# Side-chain swaps in an antibody against the toxin RelE

The target is RelE, the toxin of a bacterial addiction module (a toxin–antitoxin pair) from Sphingomonadaceae. The site on it consists mostly of loops, with some strand residues and the end of a helix.

Target sequence: MENGHTIAETQAYIKQAERIGLTAAERAAIKLYLSQHPDTGDLVQGSGGVRKVRFARRGTGKSGGVRVFTFYWRVDEPLYLLAVISKTKQANLSNEQINMLASITKEIKNG

The binder is an antibody Fv, made of paired heavy-chain and light-chain variable domains.

Starting sequence: VH: QVQLVQSGAEVKKPGASVKVSCKASGYIFTKYSINWMRQAPGQGLEWMGWIARNPIFKKYADKFQGRVTFTLDTSISTAYMELSRLRSDDTAVYYCARIDKETNALYYWGQGTLVTVSS VL: DVVMTQSPLSLPVTLGQPASISCRSSQSLVNYDGDILLHWYLQKPGQSPQLLIYKVSNRASGVPDRFSGSGSGTDFTLKISRVEAEDVGVYYCMQTAKAPITFGQGTKLEIK

Numbering runs sequentially along each chain and follows no antibody scheme. The site includes the target's stretch from Y72 to P78, where hydrophobic V75 lies between positive R74 and the acidic pair D76 and E77. Around it are the target's N3 to A8, D39, G49 and C-terminal I108 to G111.

Nothing here is measured: all structures and binding effects are predictions. Each candidate is compared with the parent sequence, meaning the best design so far.

## Heavy-chain K101R

The K101R variant is predicted to bind about as well as the parent sequence. In CDR-H3, the lysine hydrogen-bonds to target N110. Arginine gives up that bond and puts its positive charge near target R74. Both changes look unfavorable, yet they appear to cost little. Lysine stays.

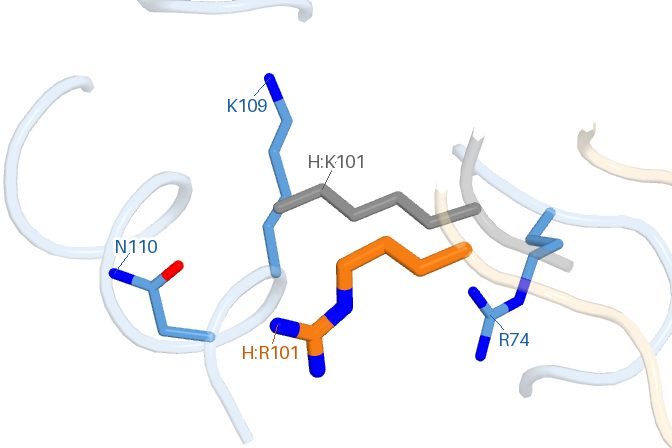
Heavy-chain K101R near target R74, K109 and N110, with the old side chain gray, the new one orange and target residues blue. The close-ups each come from a single predicted structure, whose polar contacts are dashed; the text follows the consensus of the predictions, so the two can differ.

## Heavy-chain S33H and F57N

In predicted binding, S33H with F57N is a large step backward. In CDR-H1, histidine keeps the serine's hydrogen bond to the backbone of target D76. In CDR-H2, the phenylalanine lies against target T6, A8 and P78, while asparagine reaches only T6, albeit with a hydrogen bond.

Heavy-chain W50 also loses its packing against target T6 and P78, and heavy-chain K59 loses a bond to target N3. Lost aromatic surface and crowding by histidine are both plausible causes. Neither swap is kept.

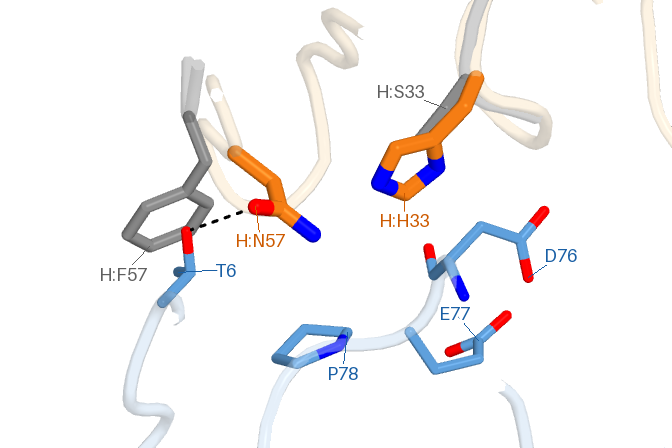
Heavy-chain S33H and F57N with target T6, D76, E77 and P78, the old binder overlaid on the new pose.

## Light-chain A99L

Introducing A99L into CDR-L3 lowers the predicted affinity. Both side chains touch target V75, but with leucine, heavy-chain N35 loses its hydrogen bond to target D76, and the bond from heavy-chain S33 moves from that residue's backbone to its side chain. Heavy-chain W50 also leaves target T6. The extra bulk seems to disturb the neighboring chain's fit, and alanine stays.

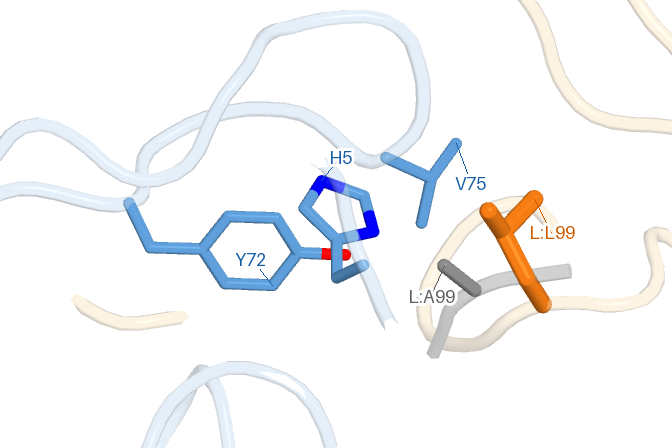
Light-chain A99L beside target H5, Y72 and V75.

## Heavy-chain I99S

After I99S, the binder is expected to roughly match the parent sequence in affinity. The CDR-H3 isoleucine rests against target R74 and D76, and serine hydrogen-bonds to both instead. Further bonds form nearby, while light-chain T96 loses contact with target V75. Trading packing for polar contacts apparently comes out even, so isoleucine remains.

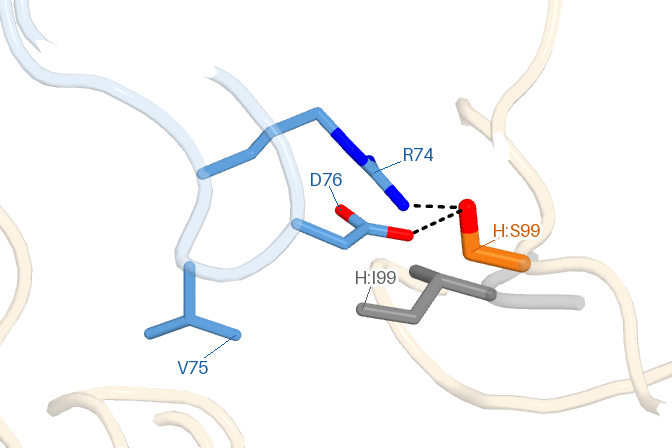
Heavy-chain I99S with target R74, V75 and D76.

## Heavy-chain Y107A and light-chain K98R

This candidate is predicted to bind more avidly than the parent sequence. In CDR-L3, arginine preserves the lysine's salt bridge to target D39. In CDR-H3, neither tyrosine nor alanine at position 107 makes lasting contact with the target. The contacts therefore do not explain the gain or show which swap supplies it. Both are carried forward.

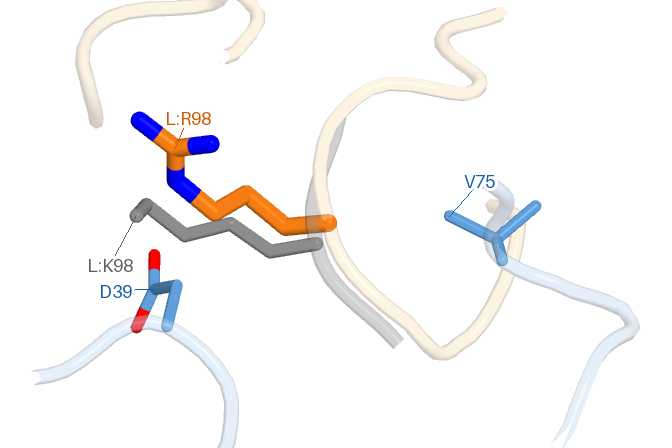
Light-chain K98R with target D39 and V75.

## Heavy-chain K31I and N54S

For modelled binding, K31I with N54S is a step backward. The CDR-H1 lysine only grazes target R74 and N110, and isoleucine similarly brushes R74 and E77. Position 54 in CDR-H2 has no consistent partner with either side chain. Such faint contacts leave the loss unexplained, and the pair is dropped.

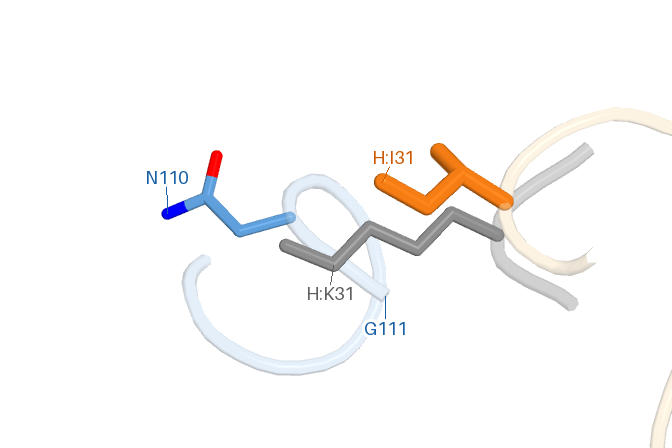
Heavy-chain K31I near target N110 and G111.

## Heavy-chain K101Q and N104W

Introducing K101Q and N104W into CDR-H3 sharply lowers the computed affinity. Glutamine replaces the lysine's hydrogen bond to target N110 with one to the backbone of K109. Tryptophan settles against target W73, where the asparagine only skims W73 and R74, and light-chain T96 comes away from target V75.

The lost charge or the difficulty of housing a large ring may outweigh the new packing, but the two effects cannot be separated here. The parent sequence stands.

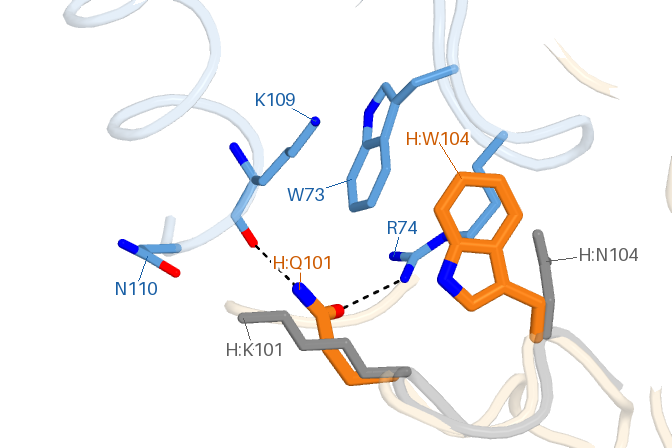
Heavy-chain K101Q and N104W with target W73, R74, K109 and N110.

## Heavy-chain N104Q and light-chain Y32N

After these swaps, the binder is predicted to lose affinity. The CDR-H3 glutamine remains at the fringe of target W73 and R74, like the asparagine before it. In CDR-L1, the tyrosine covers target G49 and W73 and hydrogen-bonds to K109. Its replacement sits against target L43 and G49 and bonds to R51 and the backbones of G49 and Y72. Light-chain D33 also gains a salt bridge to target K109.

Polar groups must shed water to pair up, so these new bonds may not repay the loss of the ring, though the heavy-chain swap could also contribute. Neither is kept.

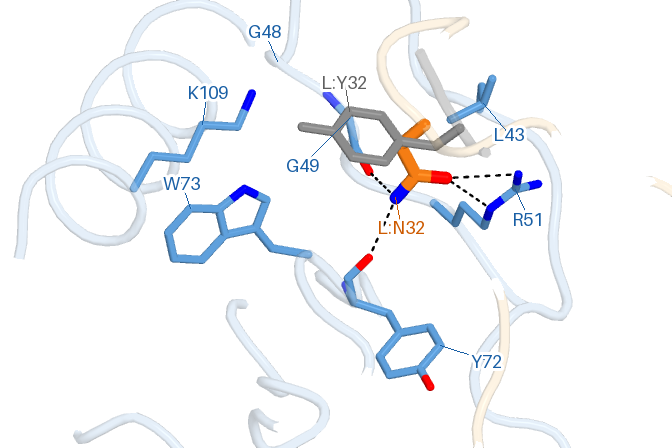
Light-chain Y32N among target L43, G48, G49, R51, Y72, W73 and K109.

## Heavy-chain I99H

The I99H variant is expected to bind less avidly than the parent sequence. Histidine keeps the isoleucine's packing against target R74 but meets D76 through a hydrogen bond. Heavy-chain K101 and N104 gain bonds, and light-chain T96 loses target V75.

Serine at this position also loses that V75 contact without an evident penalty. A likelier cause is that the rigid ring fits poorly between the target's two charged residues. Isoleucine stays.

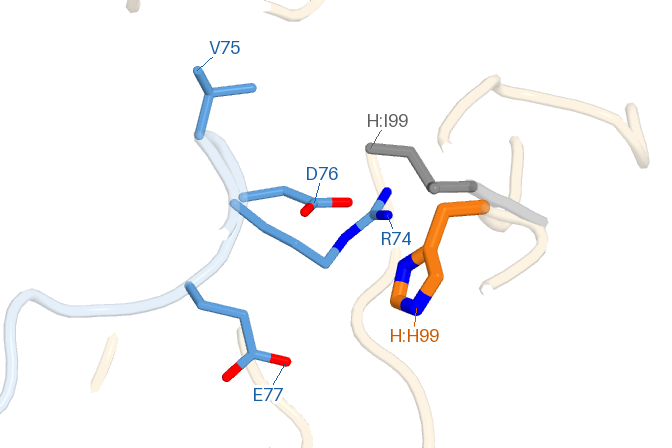
Heavy-chain I99H with target R74, V75, D76 and E77.

## Heavy-chain Y32F

In predicted binding, Y32F is neither a gain nor a loss. In the current parent sequence, this CDR-H1 tyrosine makes only glancing contact with target R74, and phenylalanine does the same. The hydroxyl that distinguishes them seems to contribute little. Tyrosine is retained.

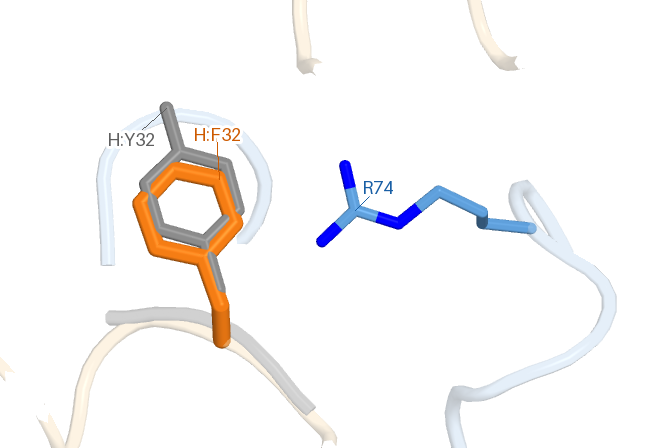
Heavy-chain Y32F beside target R74.

## Light-chain A97L

Introducing A97L into CDR-L3 raises the predicted affinity. The alanine just reaches target V75. With leucine, the residue's backbone hydrogen-bonds to target Y72, while light-chain T96 no longer rests on V75. Since the new bond comes from the main chain, the larger side chain may help by changing how the loop sits. The swap joins the parent sequence.

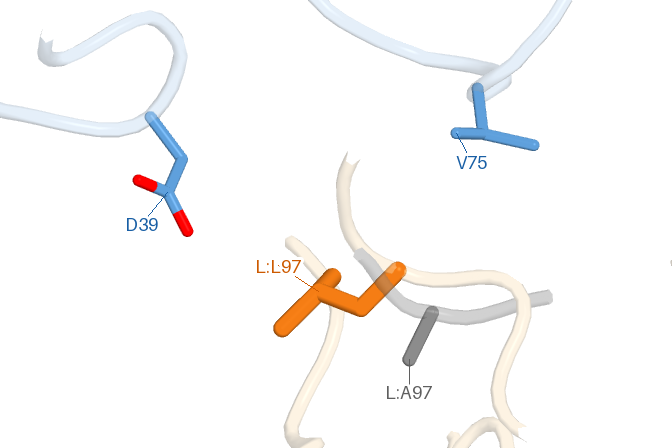
Light-chain A97L with target D39 and V75.

## Light-chain R98K

After R98K, the binder is expected to show about the same affinity. Either side chain forms the salt bridge from CDR-L3 to target D39, so the two positive groups look interchangeable. This reversal also suggests that heavy-chain Y107A supplies the gain in the earlier pair, although light-chain A97L has since changed the setting. Arginine stays.

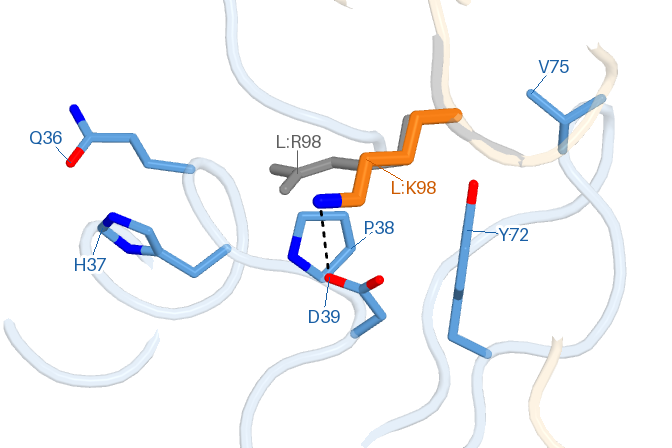
Light-chain R98K with target Q36, H37, P38, D39, Y72 and V75.

## Heavy-chain N35D and R53N

This candidate is predicted to bind far less avidly than the parent sequence. The CDR-H1 asparagine hydrogen-bonds to target D76, and the CDR-H2 arginine forms a salt bridge with target E77. Neither replacement holds a stable contact, and heavy-chain W50 loses both target T6 and its bond to the V75 backbone.

Together the swaps add a negative charge and remove a positive one opposite an acidic patch, which probably explains why new contacts elsewhere fail to compensate. Both are discarded.

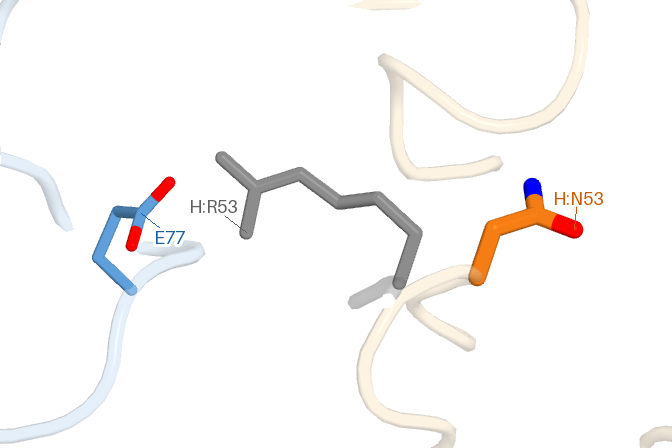
Heavy-chain R53N beside target E77.

## Heavy-chain S33R

In computed binding, S33R is a major setback. The small CDR-H1 serine tucks against target D76 and hydrogen-bonds to its backbone. Arginine might seem a natural partner for this acidic loop, but the variant cannot be placed reliably on the target, so its contacts are unknown. It may simply be too long for the space. Serine stays.

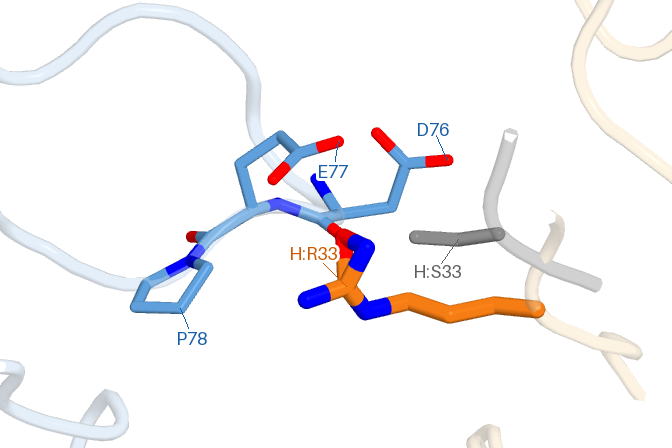
Heavy-chain S33R with target D76, E77 and P78.

## Heavy-chain S33M

Introducing S33M greatly lowers the predicted affinity. Methionine still touches target D76 but lacks the serine's hydrogen bond, and heavy-chain N35 loses its own bond to D76. Heavy-chain W50 gains packing against target H5 and V75 while giving up T6 and its bond to the V75 backbone. Even uncharged bulk appears to unsettle this region, and the swap is dropped.

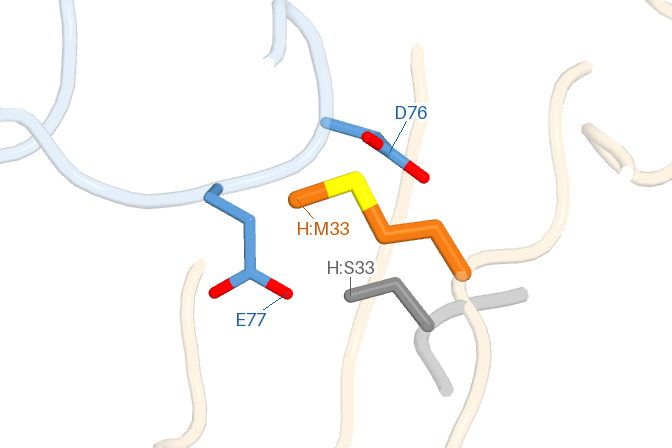
Heavy-chain S33M next to target D76 and E77.

## Heavy-chain S33D

After S33D, the binder is expected to show a large loss in affinity. Aspartate forfeits the serine's backbone bond and presses a negative charge against target D76. Again, heavy-chain N35 loses D76, and heavy-chain W50 loses target T6 and the V75 backbone bond.

Repulsion probably contributes, but positive, neutral and negative replacements all fare badly. That points to serine's small size and hydroxyl as the useful features, and it stays.

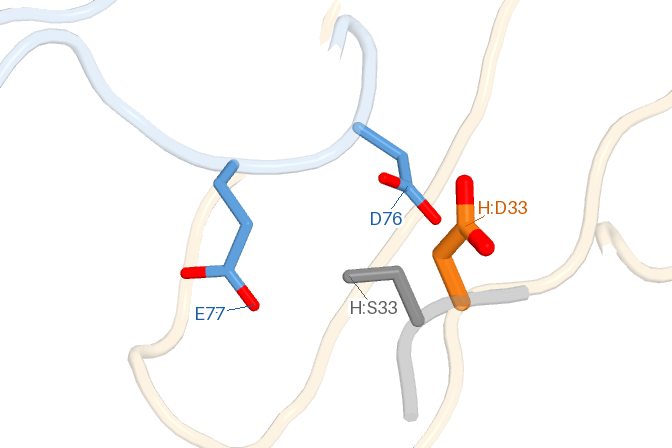
Heavy-chain S33D next to target D76 and E77.

## Heavy-chain A52G

The A52G variant is predicted to bind more avidly than the parent sequence. Neither residue at this CDR-H2 position engages the target consistently, but the adjacent heavy-chain R53 gains a hydrogen bond to the backbone of target I108. Glycine removes a methyl group and allows more backbone conformations, which may help the arginine reach. The swap is kept.

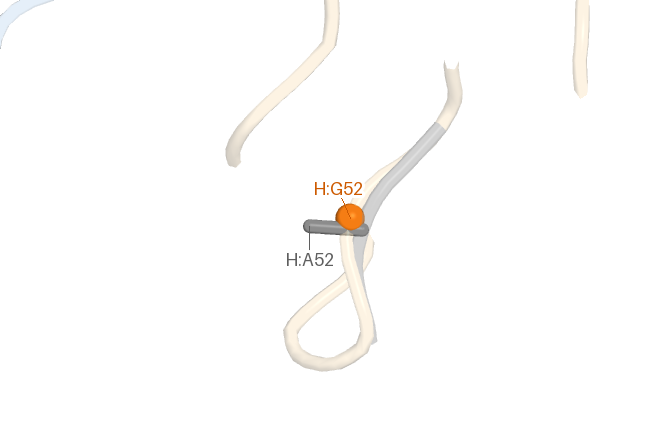
Heavy-chain A52G, with no target residue close enough to be drawn.

## The resulting design

The best design overall carries heavy-chain A52G and Y107A with light-chain A97L and K98R. It is predicted to bind far better than the starting sequence, and its interface is modelled with confidence.

Final sequence: VH: QVQLVQSGAEVKKPGASVKVSCKASGYIFTKYSINWMRQAPGQGLEWMGWIGRNPIFKKYADKFQGRVTFTLDTSISTAYMELSRLRSDDTAVYYCARIDKETNALAYWGQGTLVTVSS VL: DVVMTQSPLSLPVTLGQPASISCRSSQSLVNYDGDILLHWYLQKPGQSPQLLIYKVSNRASGVPDRFSGSGSGTDFTLKISRVEAEDVGVYYCMQTLRAPITFGQGTKLEIK

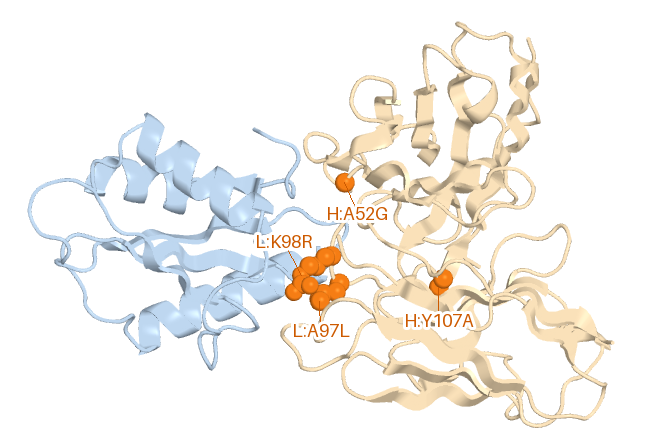
The whole final complex, with the target pale blue, the binder pale orange and side chains that differ from the start as orange spheres.

## What RelE wants from a binder

The predictions favor a close, polar fit around target D76 and E77: a small serine at heavy-chain 33, a neutral hydrogen-bonding asparagine at heavy-chain 35 and a positive arginine at heavy-chain 53. Beside them, aromatic heavy-chain W50 and F57 cover target T6 and P78, and light-chain Y32 covers target G49 and W73. Of these preferences, only the serine is tested by single swaps. Heavy-chain K58, K59 and D62, never varied, add hydrogen bonds to the target's N-terminal stretch.

Other positions allow some choice. Light-chain 98 can meet target D39 with lysine or arginine, and heavy-chain 99 accepts isoleucine or serine. The predicted gains seem to be indirect, favoring glycine at heavy-chain 52, leucine at light-chain 97 and probably alanine at heavy-chain 107.

The predictions argue against larger or charged residues at heavy-chain 33, histidine at heavy-chain 99 and leucine at light-chain 99. More tentatively, they disfavor making the surface opposite the target's acidic pair more negative, or exchanging aromatic packing for extra hydrogen bonds.